Tuning a nanobody against a Paenibacillus thioesterase domain

The target is a thioesterase domain-containing protein from Paenibacillus, and the sequence used here may cover just one domain of it.

Target sequence: MTNVNLFCFPYAGGSAMFYKKWPQVRGEITVYPVELAGRGSRASDPNYQTLSQAVDEACNYVELHNAGGPYALFGHSMGGLLAYETACRLVAAGYRGAEHLFLSSTRCPHEQKRSEPTSHLSDDAFIQKIMDYRGTPDEVFKNKELKEYVLPILRSDFSIIENHRYEMKQPIDCPLTILYSTNDTVNREDVEPWADKTIQDCEFVVYPGTHFYILNYMDEVYSKIVLKLANAGRLMQY

The binder is a 113-residue nanobody, starting from this sequence: DVQLQASGGGSVQAGGSLRLSCVASQNLSDRYKRGWYRQVPGSQRERVALILGDYIKYAGSVEGRFTISRDNAKNSIYLQMNNLKPEDSAVYYCRANRTTGYWGQGTQVTVSS

Backbone model:
Amino acid sequence: MTNVNLFCFPYAGGSAMFYKKWPQVRGEITVYPVELAGRGSRASDPNYQTLSQAVDEACNYVELHNAGGPYALFGHSMGGLLAYETACRLVAAGYRGAEHLFLSSTRCPHEQKRSEPTSHLSDDAFIQKIMDYRGTPDEVFKNKELKEYVLPILRSDFSIIENHRYEMKQPIDCPLTILYSTNDTVNREDVEPWADKTIQDCEFVVYPGTHFYILNYMDEVYSKIVLKLANAGRLMQY
Amino acid sequence: DVQLQASGGGSVQAGGSLRLSCVASQNLSDRYKRGWYRQVPGSQRERVALILGDYIKYAGSVEGRFTISRDNAKNSIYLQMNNLKPEDSAVYYCRANRTTGYWGQGTQVTVSS
């Protein structure tokens, strides 16, 4: 059986390190955490100017590491939007479609929605706005040095999200698993339209918790991913 | 809970035609993915044709020969199968899916050489 590569995209202000908590190889699954420009091992790389640049780079990364084989994408929050846009662009460019998308705490994009700009806000006002949205783990803002390290990354990530204009696309030919939580501003109403973005099945899985519910359910989410990918490829489904 | 009733299968000589029908027990919006799948014993079901709003997709093996259509007034989809080949022989299933998926019972299509 061919190994399935799982490309994992971080939330705003986050890095590839988030996914190191998962087994990197288990059964037929290999995890590829995606490092975005401006953070972690890529701290010296220029920040993205647009979401489209981040998606182009992600497409190149997938093509380089996947070698034309089966793959899946996972993303949490901003990472879910990146995963979806990357999957769409890969197919539009003639690459094989993903086996599955796993989108965690990710609002379904909509042509009519726009984010309010944050570029004019002072650092304190911006941080308060991010904390009000629960868009980054609270621990980041408890430490002055960590806050100062993460803040430019957060500003860059929010800028490319705020300036992104979703374009209506044909539905993707790829199954979706949508994971969300009981006490989040991203709720069932926000994620249900994902069912309209695919011609395949769209499963919804809910966990107790807030926007970062996944920190308490990393093992369970990983097990769900392994099960979905293993079942798609196993002989008993013949 | 939605029930789907597939019909129109049968036996035909190669080169012939059949038309399958699938009636849903209630009105389904155009947001439902509706389609036809087929299965040969020992194999997984394969998607043959799908309709979602104005979007239509066919399996490569049937493109140009099969046509899916929808009549919302009758809660139905259809599959017109022309120029049938022996390899089209299978049990054909209809499906409707959005957040929950529903399957019809199969209708046998047999194409003789």

Residues are numbered sequentially along each chain, not by an antibody scheme. The site on the target takes in a helix carrying E192, A195 and D196, a loop from T198 to D201, a strand with F204, and another loop with Q170, P171 and D173. Every structure and every gain or loss in binding described here is a computational estimate, not a measurement.

Each candidate is built on, and compared with, the best design so far, called the template. Mutations are always in the nanobody.

1. In CDR2, L52 rests against the target's P171. How does the L52F variant compare with the template in affinity? Result: It is predicted to outperform it. F52 keeps P171 and also reaches D196, while the nanobody's K33 gains a hydrogen bond to the backbone of the target's Q200. The broad ring probably fills the space between loop and helix better than leucine does. L52F is carried forward.

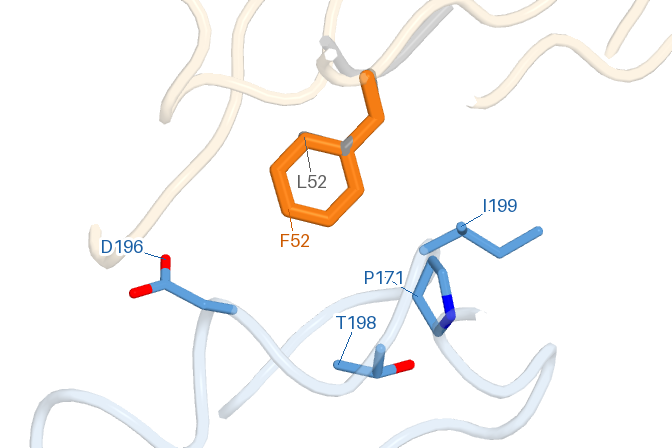
L52F beside the target's P171, D196, T198 and I199, with the old side chain gray, the new one orange and target residues blue. The close-ups each come from a single predicted structure, whose polar contacts are dashed; the discussion ignores those that don't recur across predictions.

2. Also in CDR2, Y55 lies against the target's Q170, P171 and I199, and K57 forms a salt bridge with D173. How do Y55L and K57V together look for binding? Result: Promising, as predicted binding improves. L55 touches only P171, and V57 gives up the salt bridge and merely grazes I199. Compact, nonpolar side chains may suit this patch, but the thinner contacts do not explain the gain, and neither mutation can be credited alone. Both join the template.

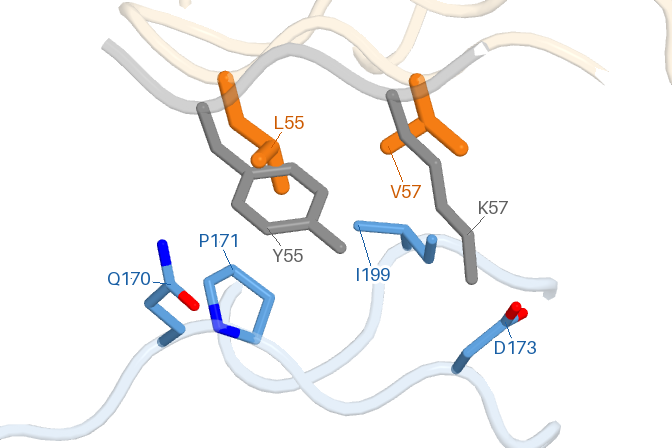
Y55L and K57V with the target's Q170, P171, D173 and I199.

3. In CDR3, T99 sits against the target's E192 and F204, while G101 makes no steady contact. What is the expected effect of T99Y with G101A? Result: Binding is likely impaired, so the template stays. Y99 touches E192 and A195 but leaves F204, and A101 makes no lasting contact either. The nanobody's F52 picks up I199, but its R98 loses a salt bridge to E192. Either mutation could be nudging CDR3 out of position.

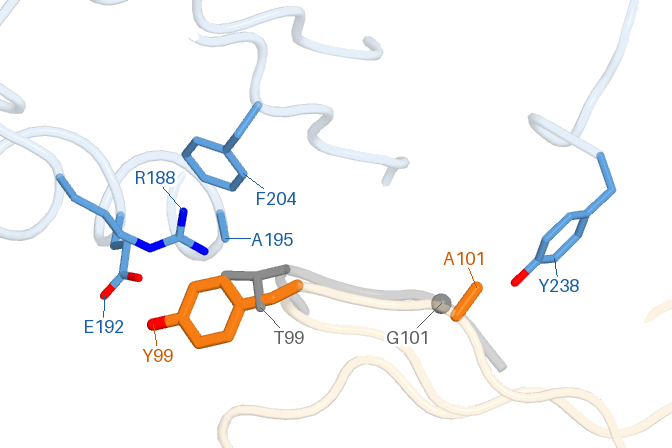
T99Y and G101A, with target residues including E192, A195 and F204.

4. F52 in CDR2 covers the target's P171 and D196, and T99 in CDR3 meets E192 and F204. How does a candidate with F52P and T99I compare with the template? Result: Its predicted affinity falls far short. P52 touches only I199, while I99 keeps threonine's partners. Three other links vanish: the nanobody's L50 to I199, N97 to D201 and R98 to E192. Proline removes the ring and constrains the backbone, making it a plausible but unproven culprit.

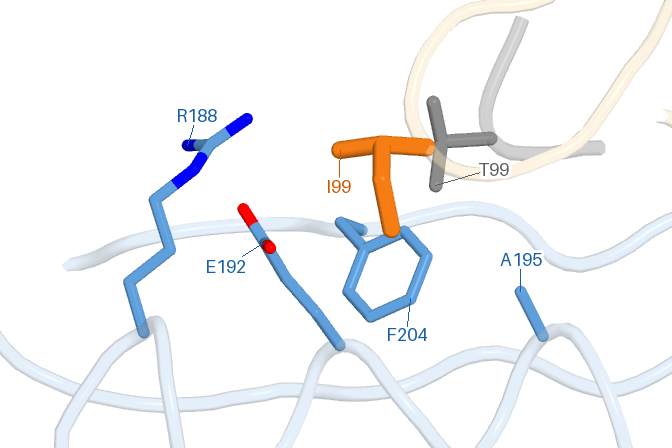
T99I with the target's R188, E192, A195 and F204.

5. K33 in CDR1 hydrogen-bonds to the target's backbone at A195, T198 and Q200, and leans on I199. How does K33F look for binding? Result: Very poor, with predicted binding deteriorating sharply. The candidate has no reliable bound position, so there are no new contacts to read. Lysine's charged tip can donate hydrogen bonds to several backbone carbonyls at once, and phenylalanine offers no substitute, which probably accounts for the loss.

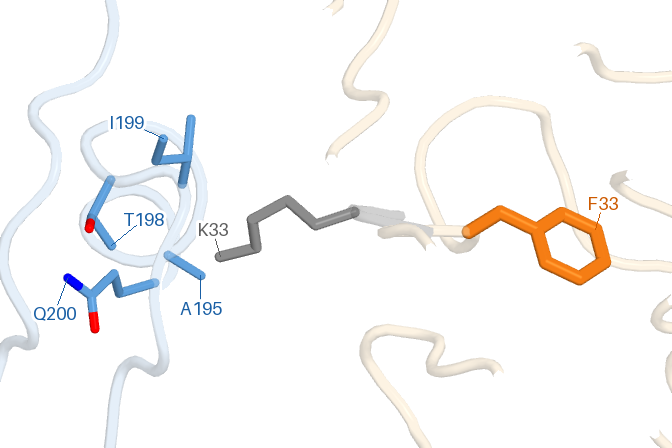
K33F, laid onto the template's pose, with the target's A195, T198, I199 and Q200.

6. In CDR3, N97 hydrogen-bonds to the target's D201, and T99 contacts E192 and F204. What should we expect from N97K with T99Y? Result: Binding is likely much weaker than the template's. K97 forms a salt bridge with D201, and Y99 touches E192, A195 and F204, yet the nanobody's R98 loses its bridge to E192. That bridge has now gone in three candidates that enlarge residue 99, which suggests crowding, although each carries a second mutation.

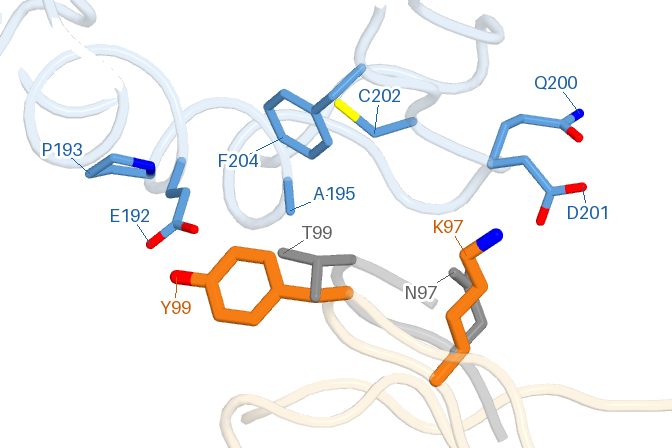
N97K and T99Y, with target residues including E192, A195, D201 and F204.

7. L55 in CDR2 touches the target's P171, and R95 in CDR3 forms a salt bridge with D201. How does the variant with L55R and R95K compare in affinity? Result: It is predicted to fall short of the template. R55 keeps P171 and hydrogen-bonds to Q170, K95 retains the bridge, and the nanobody's F52 gains I199. These contacts give no clear reason for the decline, which could come from either mutation.

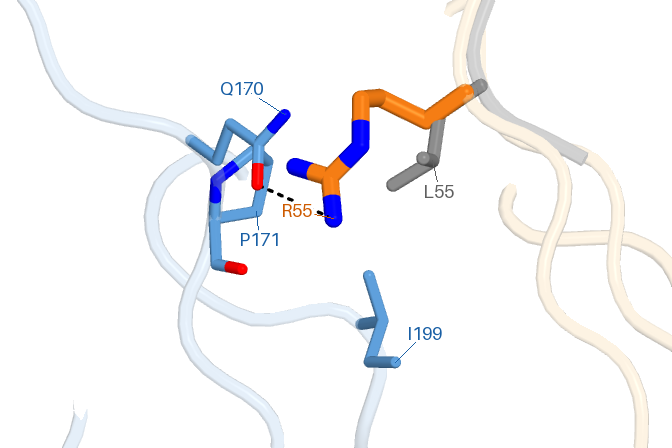
L55R with the target's Q170, P171 and I199.

8. L50 in CDR2 makes a nonpolar contact with the target's I199. How does L50R look for binding? Result: Poor, with a large predicted loss. No trustworthy bound arrangement emerges. Arginine is long and charged, and there is probably neither room for it nor compensation for burying its charge against an isoleucine. Even on a site this acidic, it seems to matter where a positive charge goes.

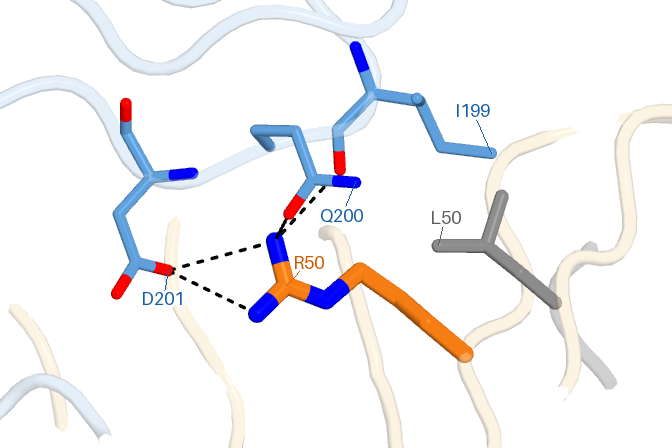
L50R with the target's I199, Q200 and D201.

9. K33 in CDR1 holds the target's backbone at A195, T198 and Q200 and touches I199, while T99 in CDR3 meets E192 and F204. What is the expected outcome of K33Y with T99S? Result: Binding is likely severely impaired, and the nanobody cannot be placed on the target with confidence. Tyrosine's single hydroxyl is presumably a poor stand-in for lysine's charged tip. The earlier K33F result points toward position 33, but the share due to T99S is unknown.

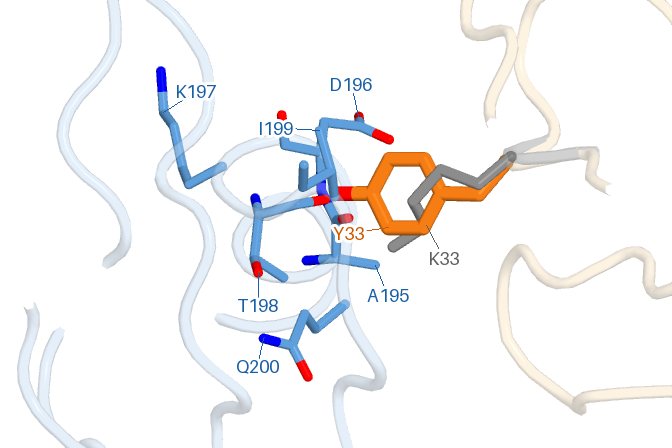
K33Y, laid onto the template's pose, with the target's A195 to Q200.

10. K33 still supplies the template's hydrogen bonds to that stretch of target backbone, along with its I199 contact. How does the K33T variant compare in affinity? Result: It is predicted to fall far below the template, again without a dependable pose. Threonine is small and polar, so bulk alone cannot explain the losses at this position. All three replacements lack lysine's flexible reach and positive charge, and the site probably needs that combination.

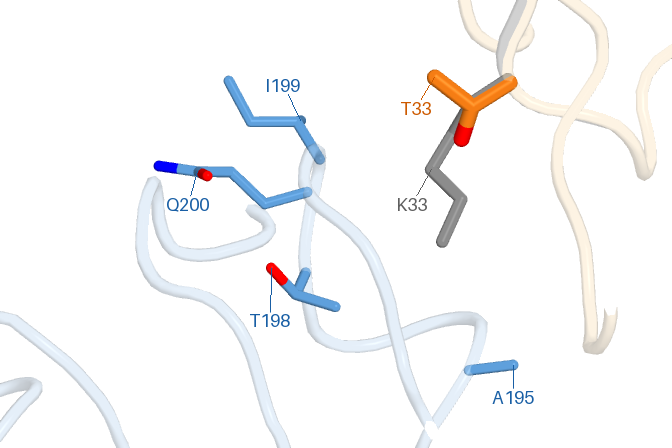
K33T, laid onto the template's pose, with the target's A195, T198, I199 and Q200.

11. L50 in CDR2 touches the target's I199, and N97 in CDR3 hydrogen-bonds to D201. How do L50A and N97Y look for binding? Result: Encouraging, as computed binding improves. A50 still touches I199, and Y97 trades the D201 bond for one to the I199 backbone while lying against Q200. The nanobody's F52 adds contacts with T198 and I199, and L55 also reaches I199. A smaller residue 50 may let CDR2 close in while tyrosine grips the same loop, though their contributions cannot be separated. Both mutations enter the template.

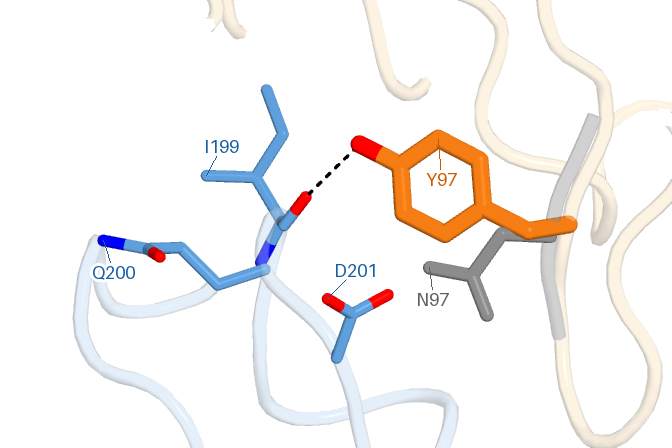
N97Y with the target's I199, Q200 and D201.

12. In CDR2, F52 now spans the target's P171, D196, T198 and I199, and V57 rests on I199. What should we expect from F52V with V57F? Result: Binding is likely far worse than the template's. V52 only brushes I199, F57 touches the same residue valine did, and the nanobody's L55 loses hold of I199. A ring at 57 apparently cannot make up for removing the one at 52, and it may add crowding of its own.

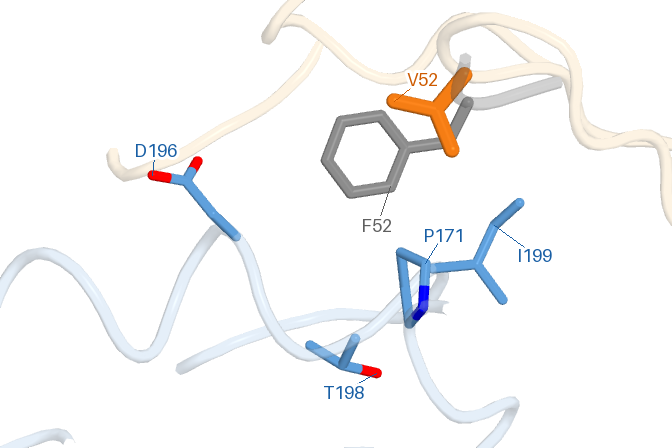
F52V with the target's P171, D196, T198 and I199.

13. F52 in CDR2 covers those same four target residues, and R95 in CDR3 pairs with D201. How does a candidate with F52L and R95H compare in affinity? Result: It is predicted to trail the template by a wide margin. L52 keeps only P171 and I199, and H95 hardly reaches D201. The nanobody's K33 still touches Q200 but loses that hydrogen bond, and Y97 slides from I199 and Q200 to D201 and the C202 backbone. Both mutations plausibly hurt, since leucine covers less surface and histidine is shorter than arginine and mostly uncharged.

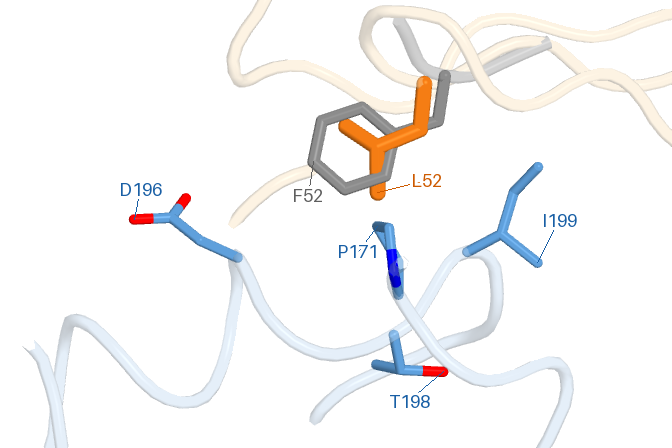
F52L with the target's P171, D196, T198 and I199.

14. A50 in CDR2 touches the target's I199, while R98 in CDR3 bridges to E192 and D196 and lies against A195. How do A50L and R98K look for binding? Result: Poor, with a steep predicted decline. L50 keeps I199, but K98 makes neither salt bridge and only skims E192 and A195. The nanobody's Y97 gains packing against I199, but F52 loses T198 and I199, and K33 loses its Q200 bond. Arginine's wide head probably spans two acids better than lysine can, and leucine may prop CDR2 away from the target.

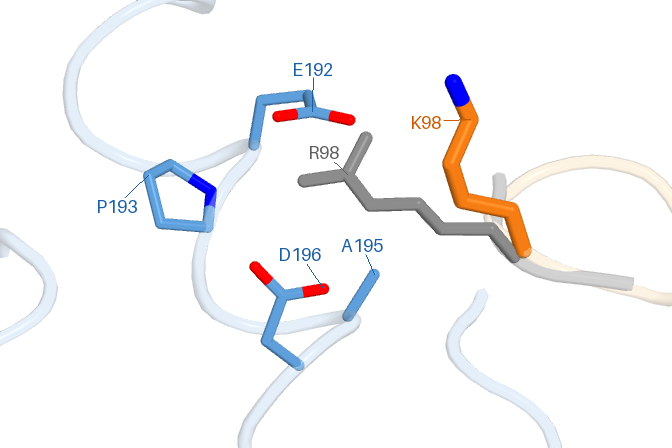
R98K with the target's E192, P193, A195 and D196.

15. G101 in CDR3 has no steady contact with the target. What is the expected outcome of G101A alone? Result: Binding is likely greatly impaired, and the template stands. A101 also stays clear of the target, but the nanobody's Y97 shifts from I199 and Q200 to D201 and the C202 backbone. Glycine allows backbone shapes that alanine resists, so the effect probably runs through the shape of CDR3. This mutation may also have contributed to the loss in candidate 3.

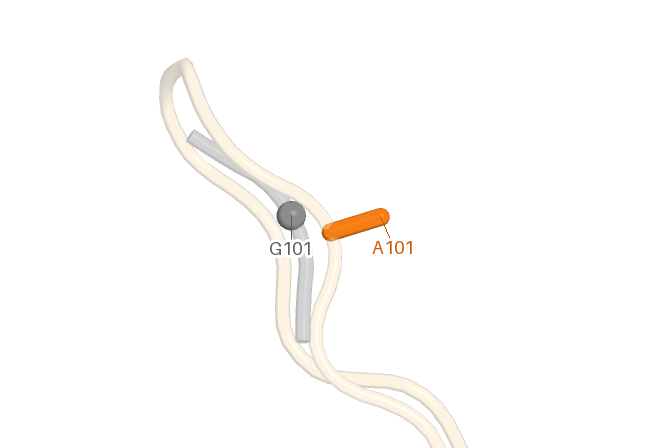
G101A, with no target residue close enough to be drawn.

The best design overall is candidate 11, which carries L50A, L52F, Y55L, K57V and N97Y. It is predicted to bind far better than the starting nanobody, and its interface is modelled with confidence.

Final sequence: DVQLQASGGGSVQAGGSLRLSCVASQNLSDRYKRGWYRQVPGSQRERVAAIFGDLIVYAGSVEGRFTISRDNAKNSIYLQMNNLKPEDSAVYYCRAYRTTGYWGQGTQVTVSS

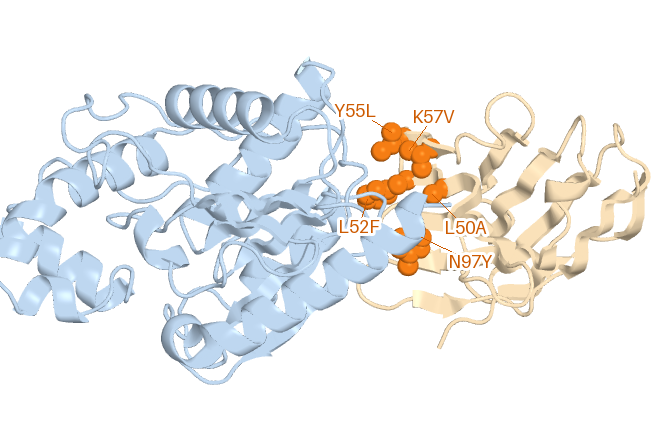
The final complex, with the target pale blue, the nanobody pale orange and the side chains that differ from the start as orange spheres.

So what does this target want from a binder? The predictions favor a nonpolar cover over its P171 and I199, with phenylalanine at nanobody position 52 and more compact neighbors: A50, L55 and V57. They also favor Y97 along the target's I199 and Q200, although these last four residues arrived in pairs and none is tested alone.

Around that cover, the predictions favor precisely placed positive charges. The nanobody's K33 binds the target backbone at A195, T198 and Q200, and R98 spans E192 and D196. R95 pairs with D201, and the framework's R47, never mutated, pairs with D173. Modest T99 against E192 and F204, followed closely by G101, appears to keep CDR3 seated.

The clearest things to avoid, by these predictions, are replacing K33, putting arginine at 50 and adding even a methyl group at 101. Paired mutations also argue against shrinking F52, enlarging T99 or exchanging R95 or R98 for shorter side chains, even when the charge is kept.